The target is a type II toxin-antitoxin system PemK/MazF family toxin from Pannonibacter.

Target sequence: MAIKYPVKIKAAPKVGSLYWCSLHPEEHIHIPEFWKKRPVVIISRKNTLHGKVMILPITTDQDNENYENSIELSQGASDKINGKRCWVVCDHVMTVATSRLDFIHAKLPRLETAELAPILELMHSLLAGWC

Starting binder sequence: SSEELRAEFRRLIRELAAVAKSPISQSFVDFLMMEFEDAFADAEEHEEEGEGEHGEEDDEDEMEYFIELVKYLIERYRSQ

Here is the predicted structure of the unmutated complex.
Amino acid sequence: MAIKYPVKIKAAPKVGSLYWCSLHPEEHIHIPEFWKKRPVVIISRKNTLHGKVMILPITTDQDNENYENSIELSQGASDKINGKRCWVVCDHVMTVATSRLDFIHAKLPRLETAELAPILELMHSLLAGWC
Amino acid sequence: SSEELRAEFRRLIRELAAVAKSPISQSFVDFLMMEFEDAFADAEEHEEEGEGEHGEEDDEDEMEYFIELVKYLIERYRSQ
């Protein structure tokens, strides 16, 4: 039986905002899918508080250092999370319920425009035209 | 002021299209335009309802966020 979980965030997510996201547990995913609790960046429009959002995961896995579809965050951007060297994986678009999101900090962090622009640009470049 | 921001954004989008040529995806340009127009529409709604406090100011901050994003893209494409 599916359970409707409570929404912990207090406003509809804005594009470029950063949240913790409780992804599926490890036993329910197939490599190279991501699991566990991770930071994510919001990339969808017209988000609602009680709905679904599209996200890109953020990882500290150094295999991403030379991966063409990952973008390393600057130190300033990574400091908005926990200061660790990390990458946004731009080809790993996911849709999640807003109940999976939680605050990273009391003040909601948002990527600076110079950080967000190349992430959105890359992600959009990977989408096929209409088929 | 919202109308001024809208005029500026529309000019910047035209400039981006001129400097970027073919490498920028149309879906990304459309995304930016729709986000800005949503923020503009929200600002117009709050202004008409007499709610000029945090509501209108937050909408202008959102418009400025996307203006800054487009300015960054223009600068980057010009440096290529």

Every structure and effect described here comes from a computed prediction of the complex, not from measurement.

## Mutant 1

I24K/A39V/L69M comes out ahead of the starting design in the prediction. On the binder's third helix, M69 keeps the leucine's contacts with target T113 and A117 but gives up L116. On the second helix, K24 grazes target S125 where isoleucine grazed E121, and position 39 stays clear of the target. Binder F36 now meets target R45, while binder F31 leaves it. No substitution can be credited alone, and all three are carried forward.

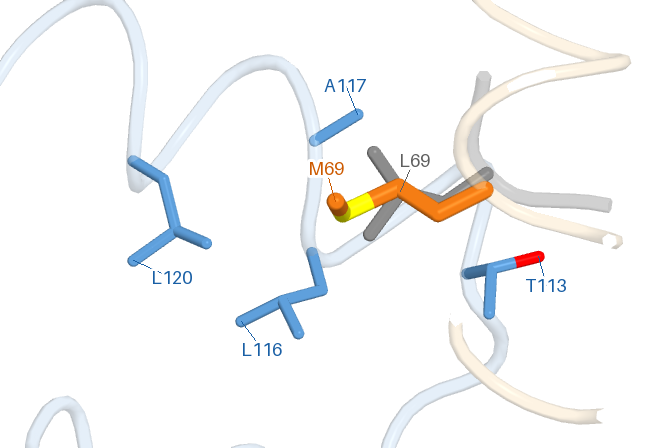
L69M near target T113, L116, A117 and L120, with the old side chain gray, the new one orange and the target's residues blue. The close-ups each come from a single predicted structure, whose polar contacts are dashed; the text counts only contacts that most of the models share.

## Mutant 2

R6H/F31M/G52S/E68S outperforms mutant 1 in silico. Binder E68, on the third helix, only brushed target T113, whereas the shorter serine sits against it and forms a hydrogen bond. Pairing these small hydroxyl side chains plausibly helps, though the substitution is not tested alone. Binder M31 lies against target H124 as phenylalanine did, and positions 6 and 52 make no lasting contact. With all four substitutions kept, this becomes the best design so far.

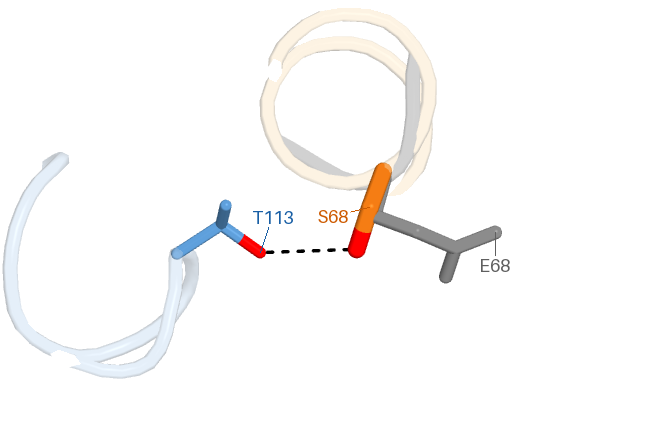
E68S beside target T113.

## Mutant 3

P23L/F28G/E62Q/S68L falls far behind mutant 2 in the prediction, and the binder cannot be placed reliably. Glycine removes the binder ring that covered target L120, E121 and H124. Glutamine lacks the charge with which binder E62 paired with target K14 and R110, and leucine lacks the hydroxyl of S68. Any of these losses could matter, while binder P23 had only skimmed target C131.

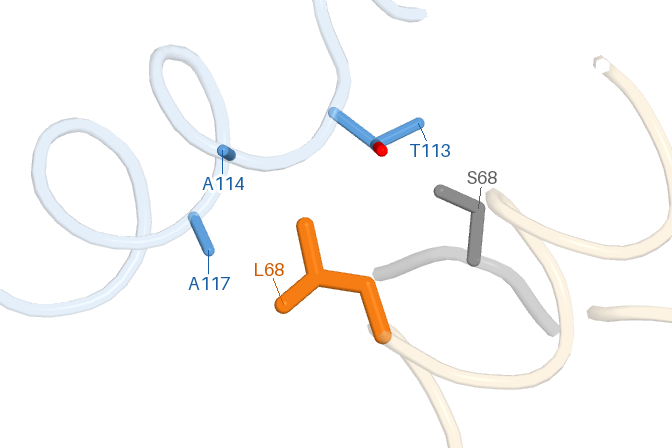
S68L with target T113, A114 and A117.

## Mutant 4

K24L/M31F/E35L/M63Q underperforms the best design so far in silico. Binder L24 and F31 retain their positions' contacts with target S125 and H124, and position 63 stays off the interface. On the second helix, L35 still rests against target R45 but cannot form the glutamate's salt bridge. That loss is a likely contributor, along with a missing backbone hydrogen bond between binder S27 and target H124.

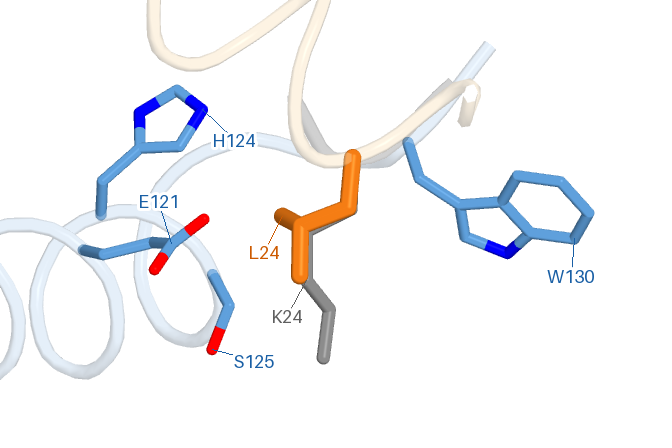
K24L among target E121, H124, S125 and W130.

## Mutant 5

With F36H/H46K/Y72V, the binder comes out behind in the prediction. Binder H36 adds a hydrogen bond to target R45, but neighbouring E35 loses its salt bridge to that arginine. On the third helix, Y72 spanned target A114 and A117, whereas valine reaches only A114. Such small alanines probably need a large partner to cover them. The binder's loop position 46 makes no stable contact in either form.

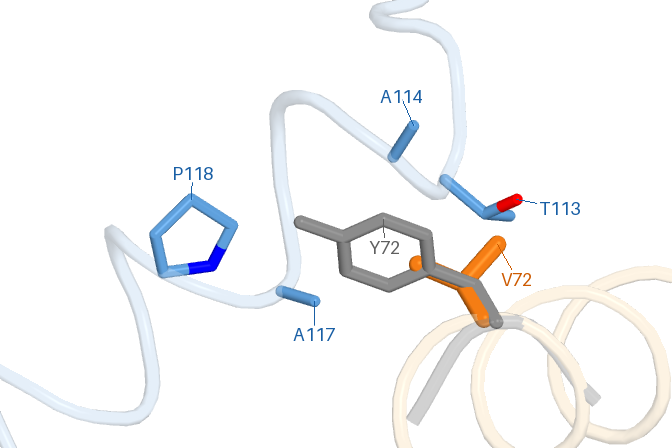
Y72V facing target T113, A114, A117 and P118.

## Mutant 6

F28I/E62R/R76A underperforms by a wide margin in silico, and no dependable arrangement of the complex emerges. Arginine at binder position 62 brings positive charge to a site that faced target K14 and R110, so repulsion is expected. Alanine cannot reproduce the salt bridge from binder R76 to target E121, and isoleucine offers less surface than the F28 ring. Their separate costs are unknown.

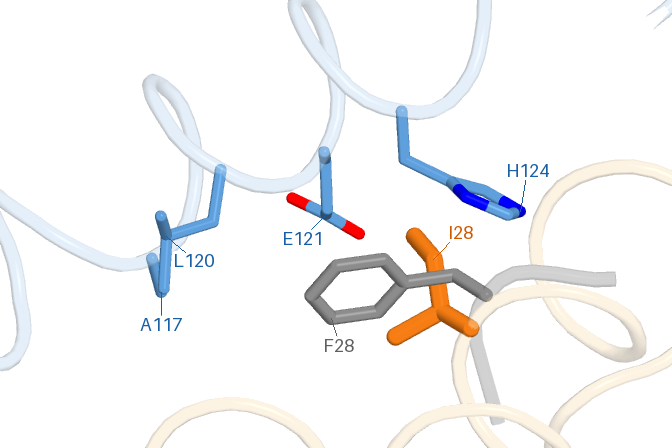
F28I, laid onto the earlier design's pose, with target A117, L120, E121 and H124.

## Mutant 7

The prediction puts F36Y/L73Y/R76K far behind the best design so far. Locally the chemistry looks reasonable: binder Y73 keeps the leucine's contact with target A117 and adds a hydrogen bond to E121, while K76 preserves the salt bridge there. However, the binder shifts, Y36 leaves target R45, and binder S27 loses its hydrogen bonds to target H124. The bulkier side chain at 73 may help unseat the second helix.

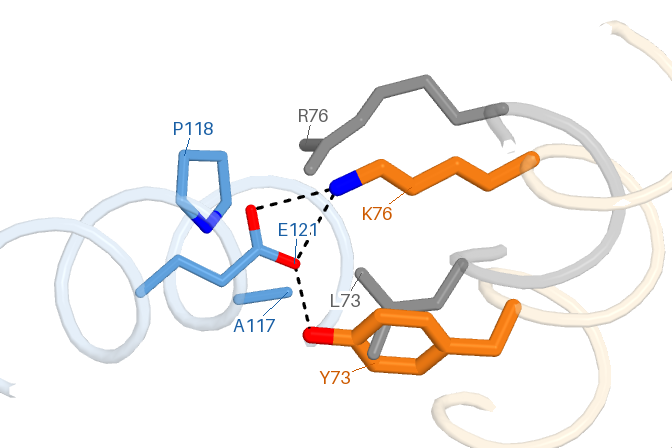
L73Y and R76K near target A117, P118 and E121.

## Mutant 8

K24V/M31Q/Y65T/Y72V strongly underperforms in silico. Binder Y65 lay against target R110, T113 and L116 and hydrogen-bonded to the backbone of L111. Threonine, probably too short for this role, only grazes R110 and T113. Binder V24 still meets target S125, but Q31 hardly reaches H124 and V72 again misses A117. New salt bridges from binder D61 and E62 do not make up the difference.

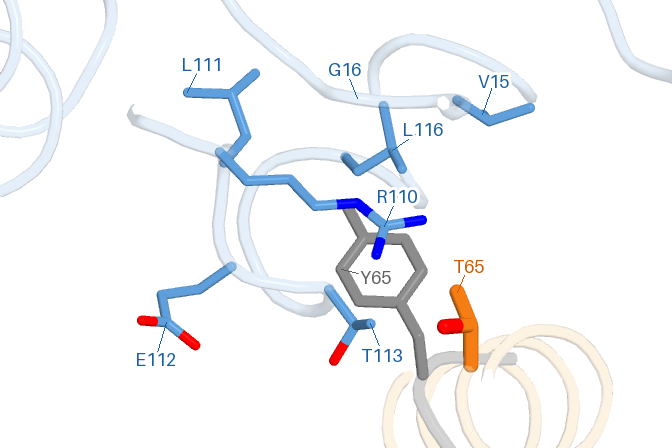
Y65T with target V15, G16, R110, L111, E112, T113 and L116.

## Mutant 9

E35D/D38M/Y65W/Y77W comes out far behind, with the binder's placement left uncertain by the prediction. Aspartate shortens the binder acid that reached target R45, and methionine removes the charge that paired with target K46. The tryptophans replace binder tyrosines that hydrogen-bonded to the target's L111 backbone and to E121. They remain aromatic, but their different shape and lack of a hydroxyl may not suit these sites.

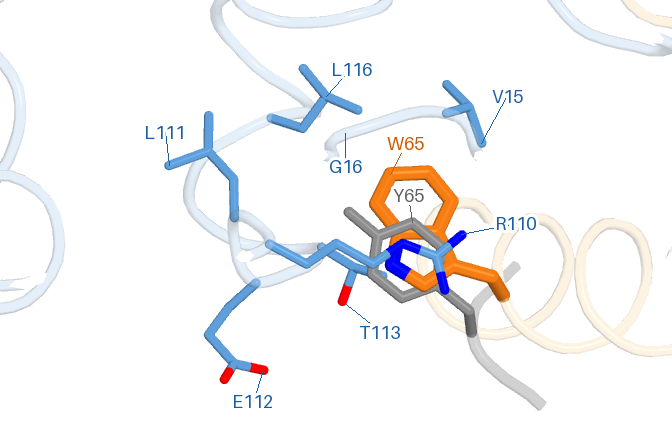
Y65W with target V15, G16, R110, L111, E112, T113 and L116.

## Mutant 10

In silico, P23Y/F36Q/R76H underperforms the best design so far by a large margin. Binder Y23 makes fuller contact with target C131 than proline did, but Q36 only brushes target R45, and H76 loses the salt bridge to target E121. Histidine is shorter than arginine and mostly uncharged at neutral pH. The added contact seems worth less than those given up.

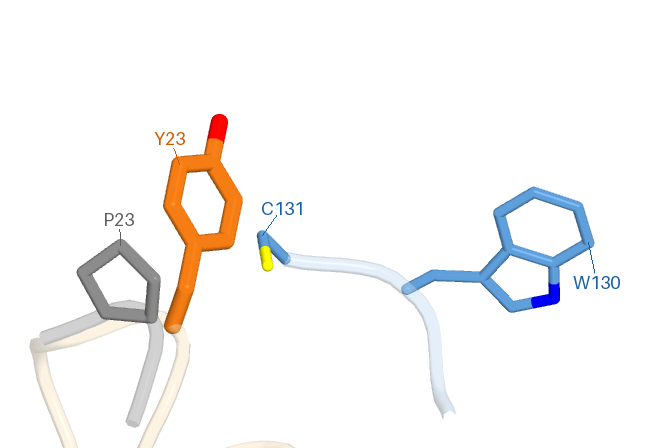
P23Y beside target W130 and C131.

## Mutant 11

E35M/D38S/Y72V lands far behind in the prediction. Binder M35 still lies along target R45, and S38 grazes R45 and K46, but neither can form a salt bridge. This basic target loop thus loses its acidic partners, which plausibly accounts for much of the decline. Binder V72 also gives up target A117, and binder V39 takes over from F36 against R45.

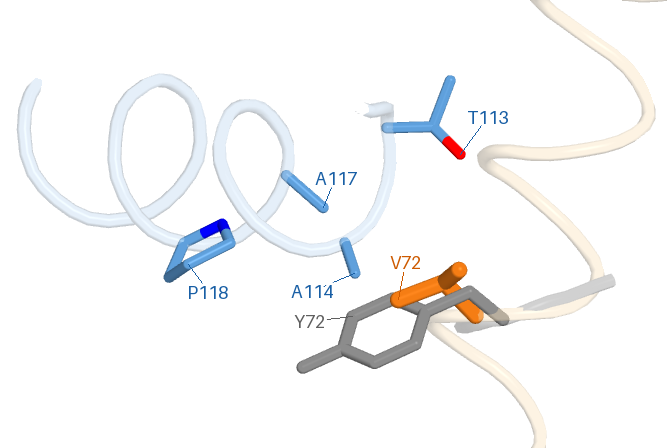
Y72V opposite target T113, A114, A117 and P118.

## Mutant 12

P23Y/S25I/E35R/S68T underperforms heavily in silico and yields no trustworthy model of the complex. The clearest suspect is the charge reversal at binder position 35, whose glutamate paired with target R45. Binder T68 keeps a hydroxyl but adds a methyl group at the site facing target T113. Positions 23 and 25 had little or no target contact, and their contribution is unresolved.

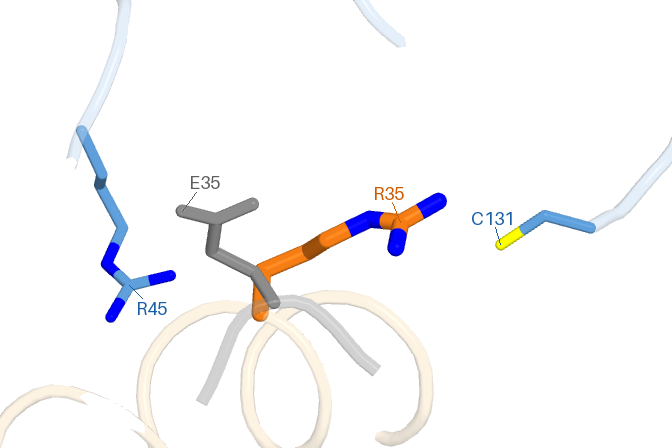
E35R with target R45 and C131.

## Mutant 13

F28R/M69Y/Y77N trails far behind in the prediction. Binder R28 gains a salt bridge to target E121 but gives up the ring's close fit against L120, E121 and H124, and neighbouring S27 loses its hydrogen bonds to H124. Binder Y69 retains the methionine's partners, while N77 no longer reaches target E121. An ion pair appears to be a poor replacement for aromatic surface here.

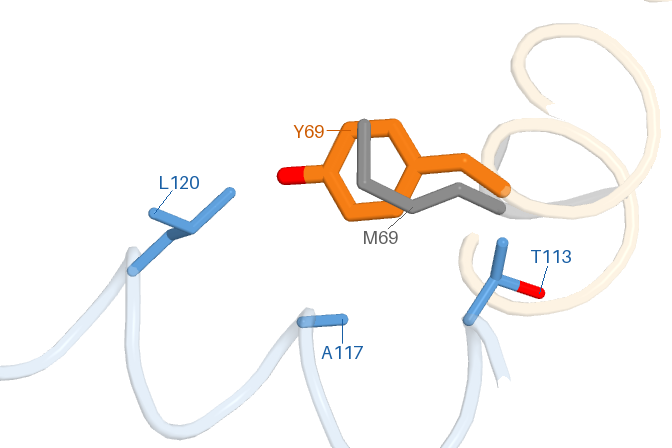
M69Y near target T113, A117 and L120.

## Mutant 14

P23E/F36Y/D38Y/E62R greatly underperforms in silico, leaving the binder without a well-defined position. Tyrosine removes the acid at binder position 38 that paired with target K46, and R62 again reverses the charge facing target K14 and R110. Poorer charge matching is a reasonable inference, although the changes at binder P23 and F36, previously beside target C131 and R45, may also contribute.

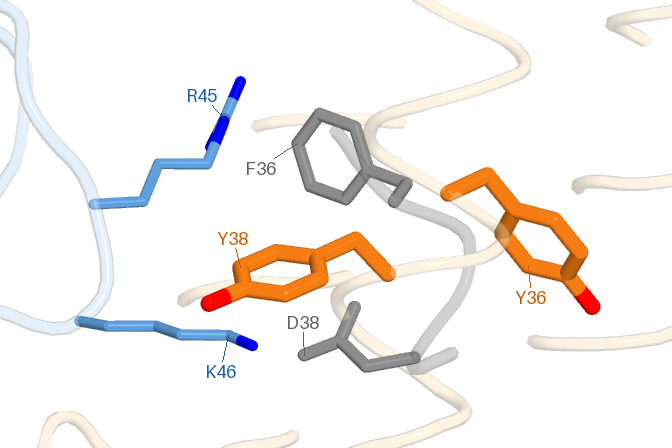
D38Y and F36Y with target R45 and K46.

## Mutant 15

For E62D/F66Q/Y72V, the predicted result is far behind the best design so far. Binder D62 keeps the salt bridge to target R110 but loses K14, while binder D61 now pairs with both. On the same helix, F66 rested against target V15 and R45, which glutamine scarcely reaches, and V72 covers only target A114. With acidic partners still present, the loss of two aromatic rings seems the likelier cause.

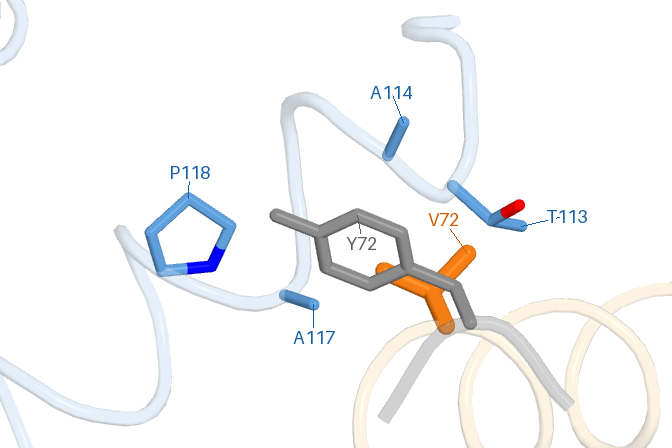
Y72V alongside target T113, A114, A117 and P118.

## Mutant 16

F36I/S68L/M69F underperforms markedly in silico. Binder F69 extends the methionine's contacts to include target L116 and L120. However, binder I36 loses target R45, and L68 touches target T113 without the serine's hydrogen bond. A broader hydrophobic contact at position 69 evidently does not secure a gain when these other interactions disappear.

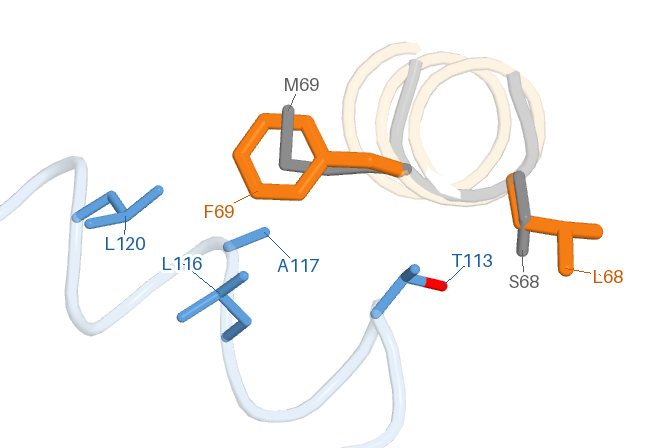
M69F and S68L with target T113, L116, A117 and L120.

## Mutant 17

K24H/M31P/E35L/E62D comes out far behind in the prediction. Binder H24 and P31 still meet target S125 and H124, and D62 retains the salt bridges to target K14 and R110. Binder L35 again cannot pair with target R45, and S27 loses a hydrogen bond to target H124. Proline may also strain the binder's second helix, a cost that the contacts alone would not reveal.

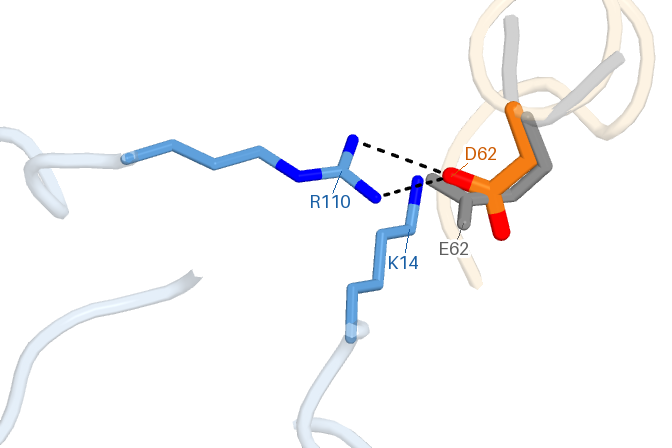
E62D facing target K14 and R110.

## Mutant 18

S25A/D38A/L73I/Y77H underperforms substantially in silico, with no reliable placement on the target. Alanine removes the binder D38 charge that paired with target K46, and histidine may be too short to replace the Y77 hydrogen bond to target E121. Isoleucine changes the branching of the binder side chain that met target A117, while position 25 had no lasting contact. The causes cannot be separated.

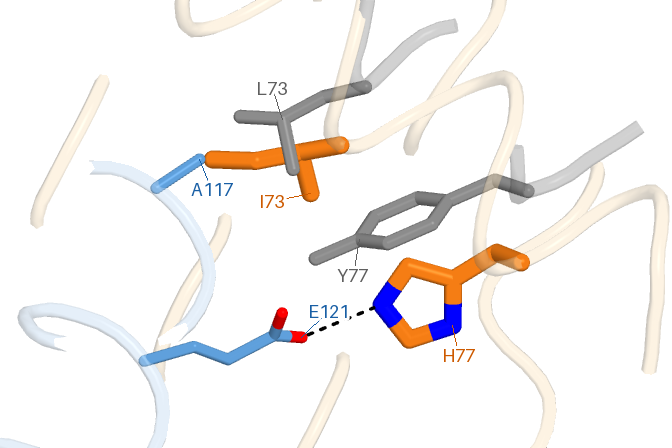
L73I and Y77H with target A117 and E121.

## What the predictions favor

Mutant 2 is the best design overall. It carries R6H/I24K/F31M/A39V/G52S/E68S/L69M and comes out far ahead of the start, with a confidently predicted interface.

Final binder sequence: SSEELHAEFRRLIRELAAVAKSPKSQSFVDMLMMEFEDVFADAEEHEEEGESEHGEEDDEDEMEYFISMVKYLIERYRSQ

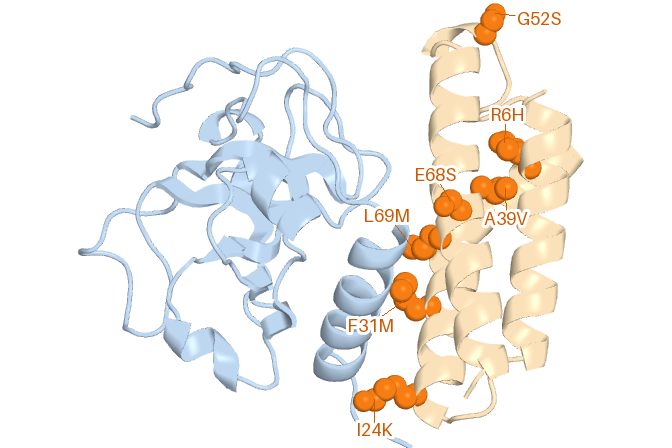
The whole final complex, with the target pale blue, the binder pale orange and the side chains that differ from the start as orange spheres.

The binder's second and third helices carry the interface. Because substitutions always come in groups, the preferences at individual positions are inferences.

At the target's basic loops, the predictions favor acidic binder residues: E35 for R45, D38 for K46, and E62 for K14 and R110. Binder F36 and F66 add aromatic surface against R45. Target E121 suits a long cation at binder position 76 and a tyrosine hydroxyl at 77.

Along the target helix from T113 to S125, the predictions favor broad rings at binder F28, Y65 and Y72, with Y65 also reaching the target's L111 backbone. Aliphatic M31, M69 and L73 lie among them. Small hydroxyl side chains at binder S27 and S68 supply hydrogen bonds to target H124 and T113.

The predictions argue against neutralizing or reversing the interface acids, shrinking the aromatic side chains, placing proline within the second helix, and adding a new contact at the expense of established ones.